Designing a minibinder against a YCII-related protein

The starting design is an 84-residue minibinder set against a YCII-related domain-containing protein from Mycobacteriaceae. Every structure and binding outcome here is a prediction from a modeled interface, with nothing measured.

Target: MVEWEAPAGPVGADWLALLLEPAGAEFPEPGTEQWDADVREHEKFGQACGVHILGGAALHPPSTATTVRVRDGEAIITDGPYAEGAEVAGGFYLLRAADRDEAVSVAAQIPVSVVELRQLANISAS

Starting binder: HRRRRSRRDYPDLIGLSALLYLVFFLEEMKQELRRQYPRGASRAELERFLESVRREAREEGFSEAEIASLPRLITEGWEEEAAQ

Backbone model:
Amino acid sequence: MVEWEAPAGPVGADWLALLLEPAGAEFPEPGTEQWDADVREHEKFGQACGVHILGGAALHPPSTATTVRVRDGEAIITDGPYAEGAEVAGGFYLLRAADRDEAVSVAAQIPVSVVELRQLANISAS
Amino acid sequence: HRRRRSRRDYPDLIGLSALLYLVFFLEEMKQELRRQYPRGASRAELERFLESVRREAREEGFSEAEIASLPRLITEGWEEEAAQ
Repeated sequence: MVEWEAPAGPVGADWLALLLEPAGAEFPEPGTEQWDADVREHEKFGQACGVHILGGAALHPPSTATTVRVRDGEAIITDGPYAEGAEVAGGFYLLRAADRDEAVSVAAQIPVSVVELRQLANISAS
Repeated sequence: HRRRRSRRDYPDLIGLSALLYLVFFLEEMKQELRRQYPRGASRAELERFLESVRREAREEGFSEAEIASLPRLITEGWEEEAAQ
């Protein structure tokens, strides 16, 4: 996981931002002008919103996922994601935002098709 | 030290995943450049740094097409920051 410099400002709730794309979405090829432009859009997000970013990582596609279910102390292991969806995760950010409206404002600047925001349940933080 | 997972270990990385993998590698390299050379670098120092980045990217398994824009993207804005 790549970590950003510690956020400045008041400590707020932390959010998982899952970065999703439609299954089968087309992306430009590396080395093309459009690929470079897409990289720059992600760089622009990082610059504009860096004070909100705790970290992030790319995820390997769901075809590489392994699902582990434990029943009566025994692991049942299957290839693939635990559920199939029309949208697949390509990565995530961990964000710090004071409230849902701020988290939404930050997520809207991420140059991906869909962001699913989930607030972390920080028992010690309030 | 044993082989760690890298870009090469996942040849089916495509689309958003591949883009984000490069974006996060790039962010790591940008942080390293600014850490090592907060006030700028000589031409020779910068060339050595960028060659080490290309070497590391190749070891991670990035394609030459993915690597080609990294020097420009890594240094963008840094010379102005360093001159401040």

The binder's first helix lies between a target helix, which carries W35, V39 and H42, and target strands, which carry L19, A58 and Y93. The loop before it reaches target H60, and the third helix forms salt bridges with target D36 and R40. Each mutant is made from, and compared with, the best design so far: the baseline. Changes are always in the binder, and target residues are marked as such.

1. Does binding survive E27→T and L73→Q intact? Yes, and it is predicted to improve. E27 sits near target E43, like charge against like charge. Threonine removes that pairing and trades contact with target V2 for W4. Q73 gives up leucine's packing on target V39 and R40, so charge relief is the likelier benefit, though neither change is tested alone. Both enter the baseline.

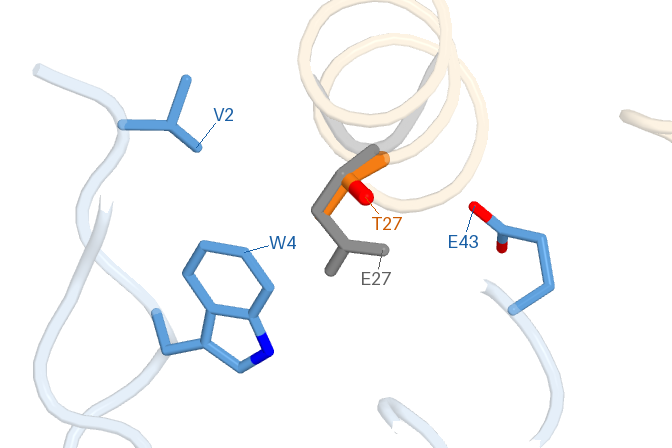
E27→T near target V2, W4 and E43, with the old side chain gray, the new one orange and target residues blue. Throughout, dashed lines are the polar contacts of just the one model drawn; the text counts only contacts that most of the models share.

2. Do L22→F and P71→G improve or worsen binding? They improve it in the model. Leucine at 22 touches target W35, while the larger phenylalanine reaches V39 too, plausibly covering more of this hydrophobic patch. Position 71 makes no lasting target contact either way, so its share is unclear. Both changes carry forward.

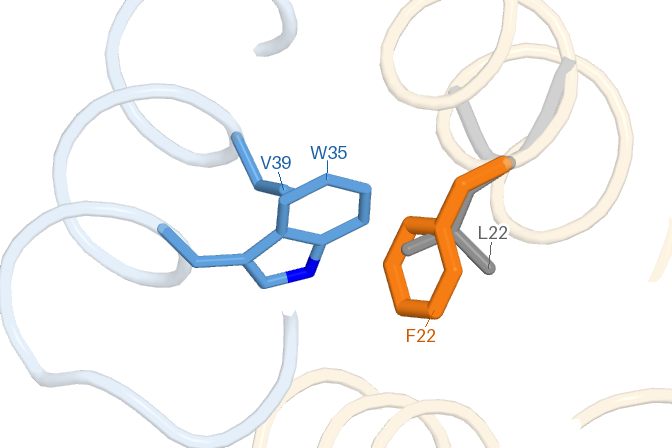
L22→F beside target W35 and V39.

3. Is the mutant with F22→P and L26→K better, worse or the same? Much worse, by prediction. Proline only grazes target W35 and V39 where phenylalanine rested against them, and it probably disturbs the first helix. K26 turns a packing contact with target E43 into a salt bridge, but that does not rescue the pair.

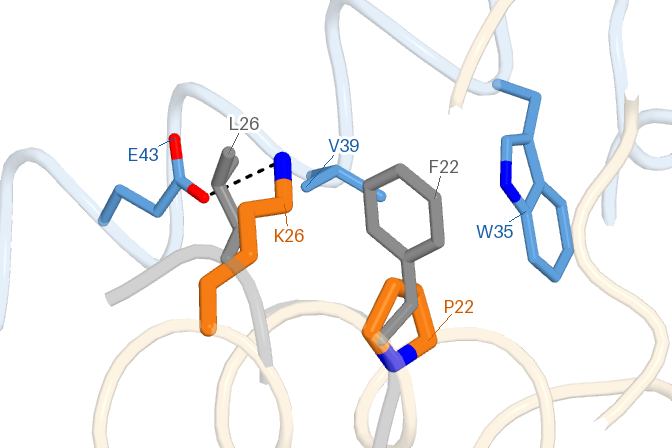
F22→P and L26→K with target W35, V39 and E43.

4. Should L20→Y with V23→Y bind worse than the baseline? Yes, far worse in the model. Y20 keeps leucine's contacts with target L19 and A58 and adds H42 and V112. Y23 leaves target V39 for E43 and hydrogen bonds to the H42 backbone. Binder D12, meanwhile, loses target H60 and T64. Two bulky rings may be too much for this face to seat properly.

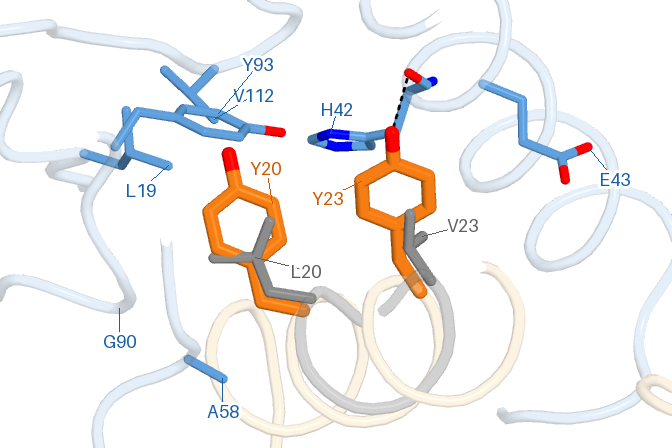
L20→Y and V23→Y among target L19, H42, E43, A58 and V112.

5. Does binding hold up under L16→M and Q73→L? Yes, and it is expected to strengthen. Flexible methionine keeps leucine's contacts with target L19, E21, F27, G90 and V112, and adds target L20. Restoring L73 swaps a hydrogen bond to the target D36 backbone for packing along D36, V39 and R40. Either could explain the gain, and both join the baseline.

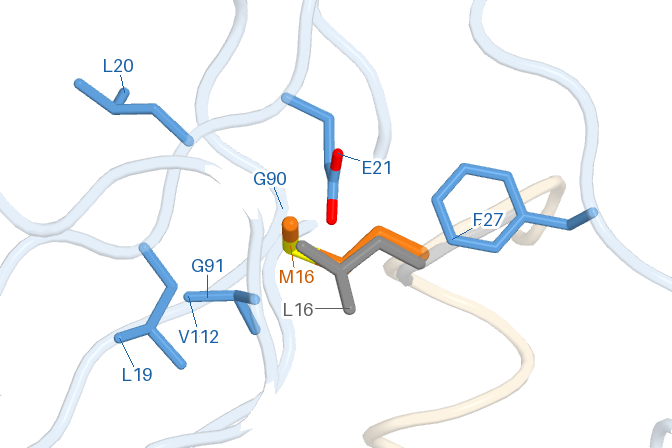
L16→M amid target L19, L20, E21, F27, G90 and V112.

6. Do R7→K and K30→R help or hurt? Neither; the prediction looks neutral. Position 7 has no persistent contact with the target, and arginine at 30 preserves lysine's salt bridge to target E43 while adding some packing. Either positive side chain seems to serve, and the baseline stays.

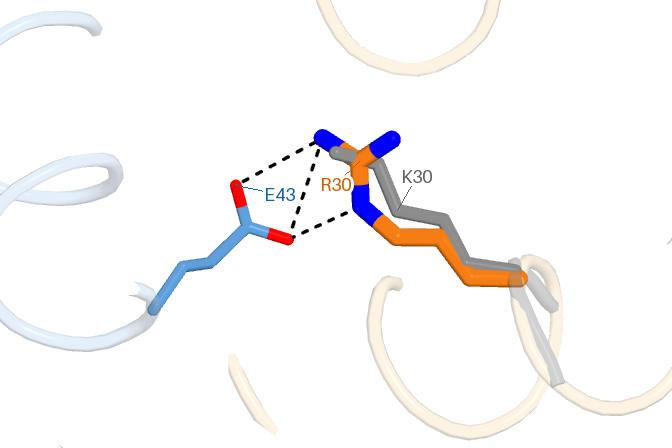
K30→R next to target E43.

7. How does L13→F with E76→S compare with the baseline? About the same, as modeled. F13 extends leucine's contact with target H60 to P61, while S76 gives up the salt bridge to target R40. That bridge may be dispensable, or a gain and a loss may cancel. Neither change is kept.

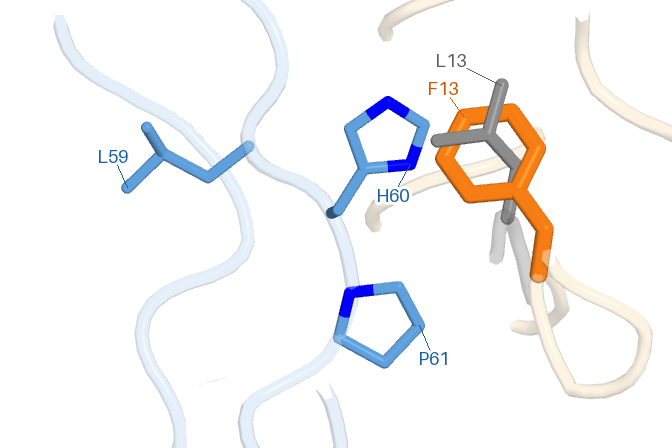
L13→F beside target L59, H60 and P61.

8. Would you expect D12→E and L19→A to weaken binding? Yes, the prediction is worse. The longer E12 adds a hydrogen bond to target H60 and reaches P61 and T64. Alanine at 19, however, keeps only target W35, where leucine also meets D38. That lost packing is the likelier cost.

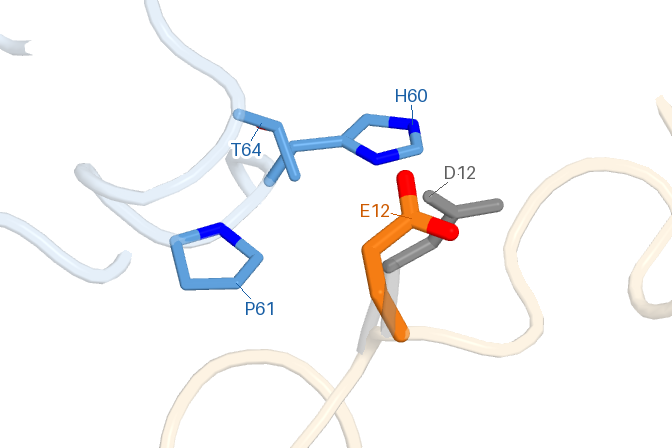
D12→E near target H60, P61 and T64.

9. Does binding come through S17→W and F24→M intact? No, it is predicted to weaken sharply. Serine hydrogen bonds to the backbone of target L59 and G90; tryptophan keeps only the L59 bond and presses against A58 through H60. M24 loses the ring's hold on target G56, A57 and Y93. Crowding at one site and an empty patch at the other could both contribute.

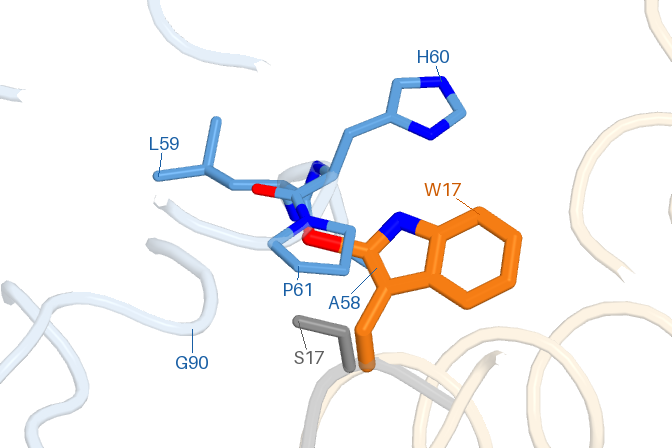
S17→W with target A58, L59, H60 and G90.

10. Do F22→L and L73→E improve or worsen binding? They worsen it greatly in the model. L22 still touches target W35 and V39, as phenylalanine does. E73 gains a salt bridge with target R40 but puts negative charge near D36 and E43, where leucine brings none. Repulsion is a likely cause, although the smaller residue at 22 may add to the loss.

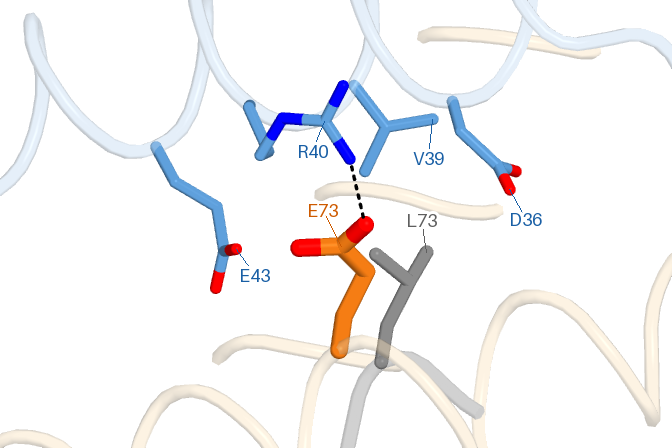
L73→E among target D36, V39, R40 and E43.

11. Is the mutant with F24→P and E76→K better, worse or the same? Worse, according to the prediction. Proline abandons target G56, A57 and Y93 and is a poor fit within a helix. K76 replaces the salt bridge to target R40 with a like-charge pairing. Both are plausible liabilities.

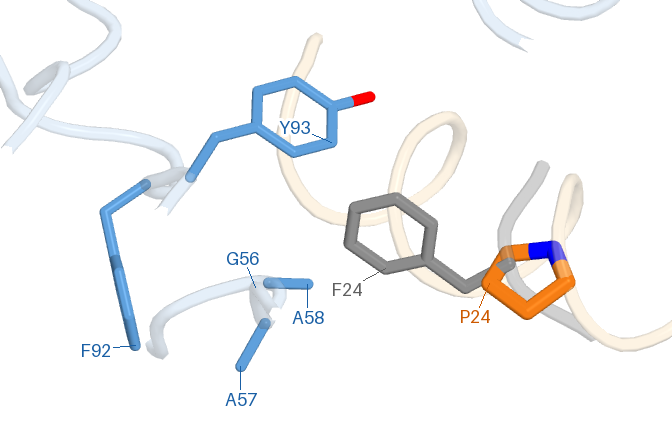
F24→P facing target G56, A57 and Y93.

12. Should G15→Y with E76→Y bind worse than the baseline? Yes, it is computed to be weaker. Glycine merely brushes target F27, whereas Y15 lies against F27, P28 and W35 and hydrogen bonds to E21 and D38. But binder M16 loses target F27, and Y76 touches target R40 without the salt bridge. The new ring may be displacing a useful neighbor.

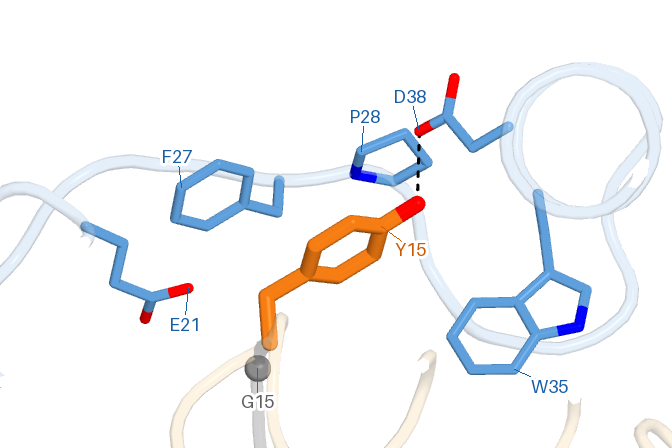
G15→Y with target E21, F27, P28, W35 and D38.

13. Does binding survive P11→N and Y21→V? Yes, it is predicted to stay about level. Neither residue at 11 holds on to the target, and valine at 21 settles against target A58, which tyrosine only skims. Both positions appear peripheral, and the baseline is unchanged.

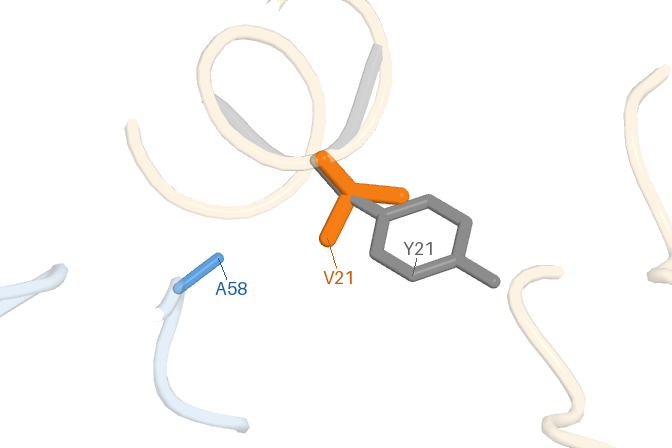
Y21→V beside target A58.

14. Do S17→T and L19→F strengthen or weaken binding? They weaken it in the model. Threonine touches target H60 and keeps the backbone bond to L59, but loses the one to G90. F19 adds target F27, V39 and H42 to leucine's contacts, while binder L26 loses target E43. The added bulk may shift the helix.

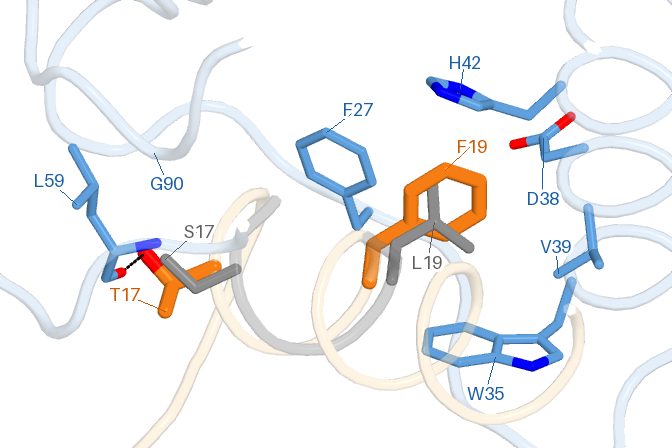
L19→F and S17→T with target F27, W35, D38, H42, L59 and G90.

15. Is R7→L with D12→E better, worse or the same? Much the same, by prediction. Position 7 still has no lasting partner, and E12 leaves target H60 and just grazes P61. Since glutamate is tolerated here, L19→A looks more responsible for the loss in mutant 8. The baseline stands.

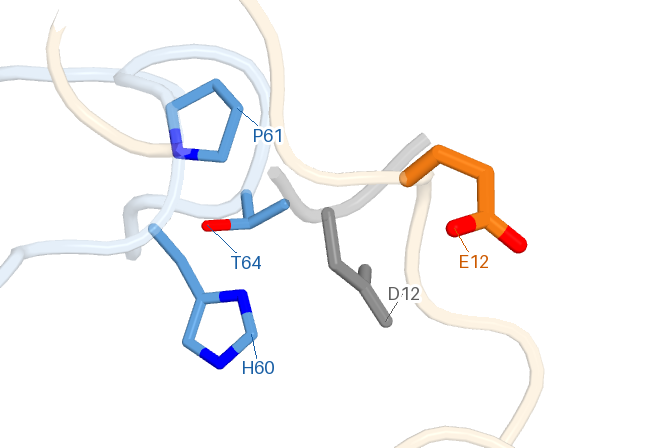
D12→E alongside target H60, P61 and T64.

16. Should P11→V and R72→Q lower binding? Yes, the modeled binding is worse. Position 11 stays clear of the target. R72 forms a salt bridge with target D36 and a hydrogen bond to the G31 backbone, and the shorter, neutral glutamine loses both. That probably accounts for the drop.

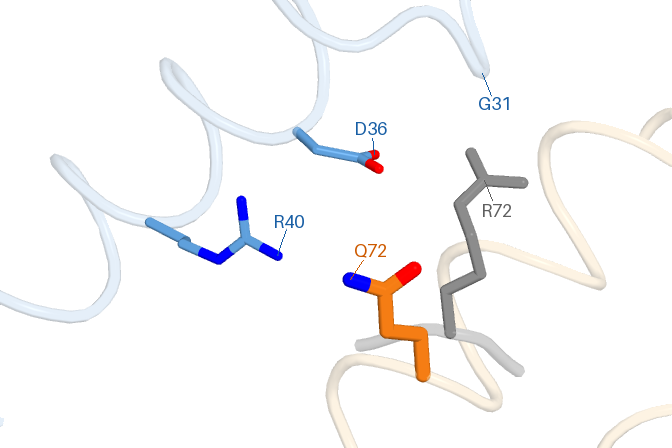
R72→Q near target G31, D36 and R40.

17. Does binding survive G15→A and F24→L intact? No, it is expected to weaken. Alanine firms up glycine's light contact with target F27 and adds a backbone hydrogen bond to E21. Leucine at 24 keeps target A57 but loses G56 and Y93, suggesting that it cannot replace the flat ring. Losing glycine's backbone freedom could also matter.

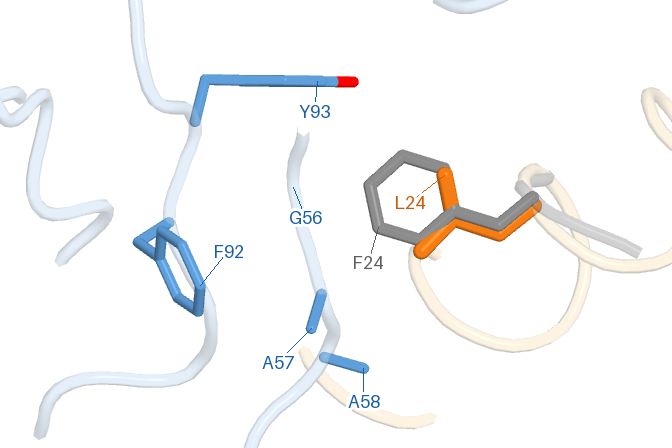
F24→L facing target G56, A57 and Y93.

The best design overall is mutant 5, predicted to bind far better than the start, with a confidently modeled interface. It carries L16→M, L22→F, E27→T and P71→G, and position 73 is back to leucine.

Final binder: HRRRRSRRDYPDLIGMSALLYFVFFLTEMKQELRRQYPRGASRAELERFLESVRREAREEGFSEAEIASLGRLITEGWEEEAAQ

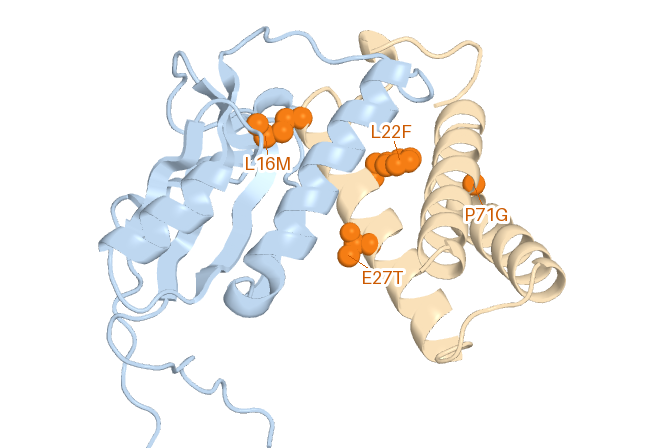
The final complex, with the target pale blue, the binder pale orange and side chains that differ from the start as orange spheres.

So what does this target want? Changes came in pairs, so advice on single positions is inference. The predictions favor a hydrophobic first helix with carefully sized side chains: methionine at 16 against target L19, F27 and V112, leucines at 19 and 20, and valine at 23. They favor phenylalanine at 22 over target W35 and V39, and at 24 over target G56, A57 and Y93. Small residues suit the start of that helix, with glycine at 15 and serine at 17 to bond with the target backbone.

Around this core, the predictions favor arginine at 72 for target D36, a positive residue at 30 for target E43, and an uncharged residue at 73, leucine in the best design. Positions 7, 11, 12 and 21 look more forgiving. They disfavor negative charge at 27 or 73 near the target's acidic residues, proline within the first helix, and large rings at 15, 17, 19, 20 or 23, even when those rings add contacts.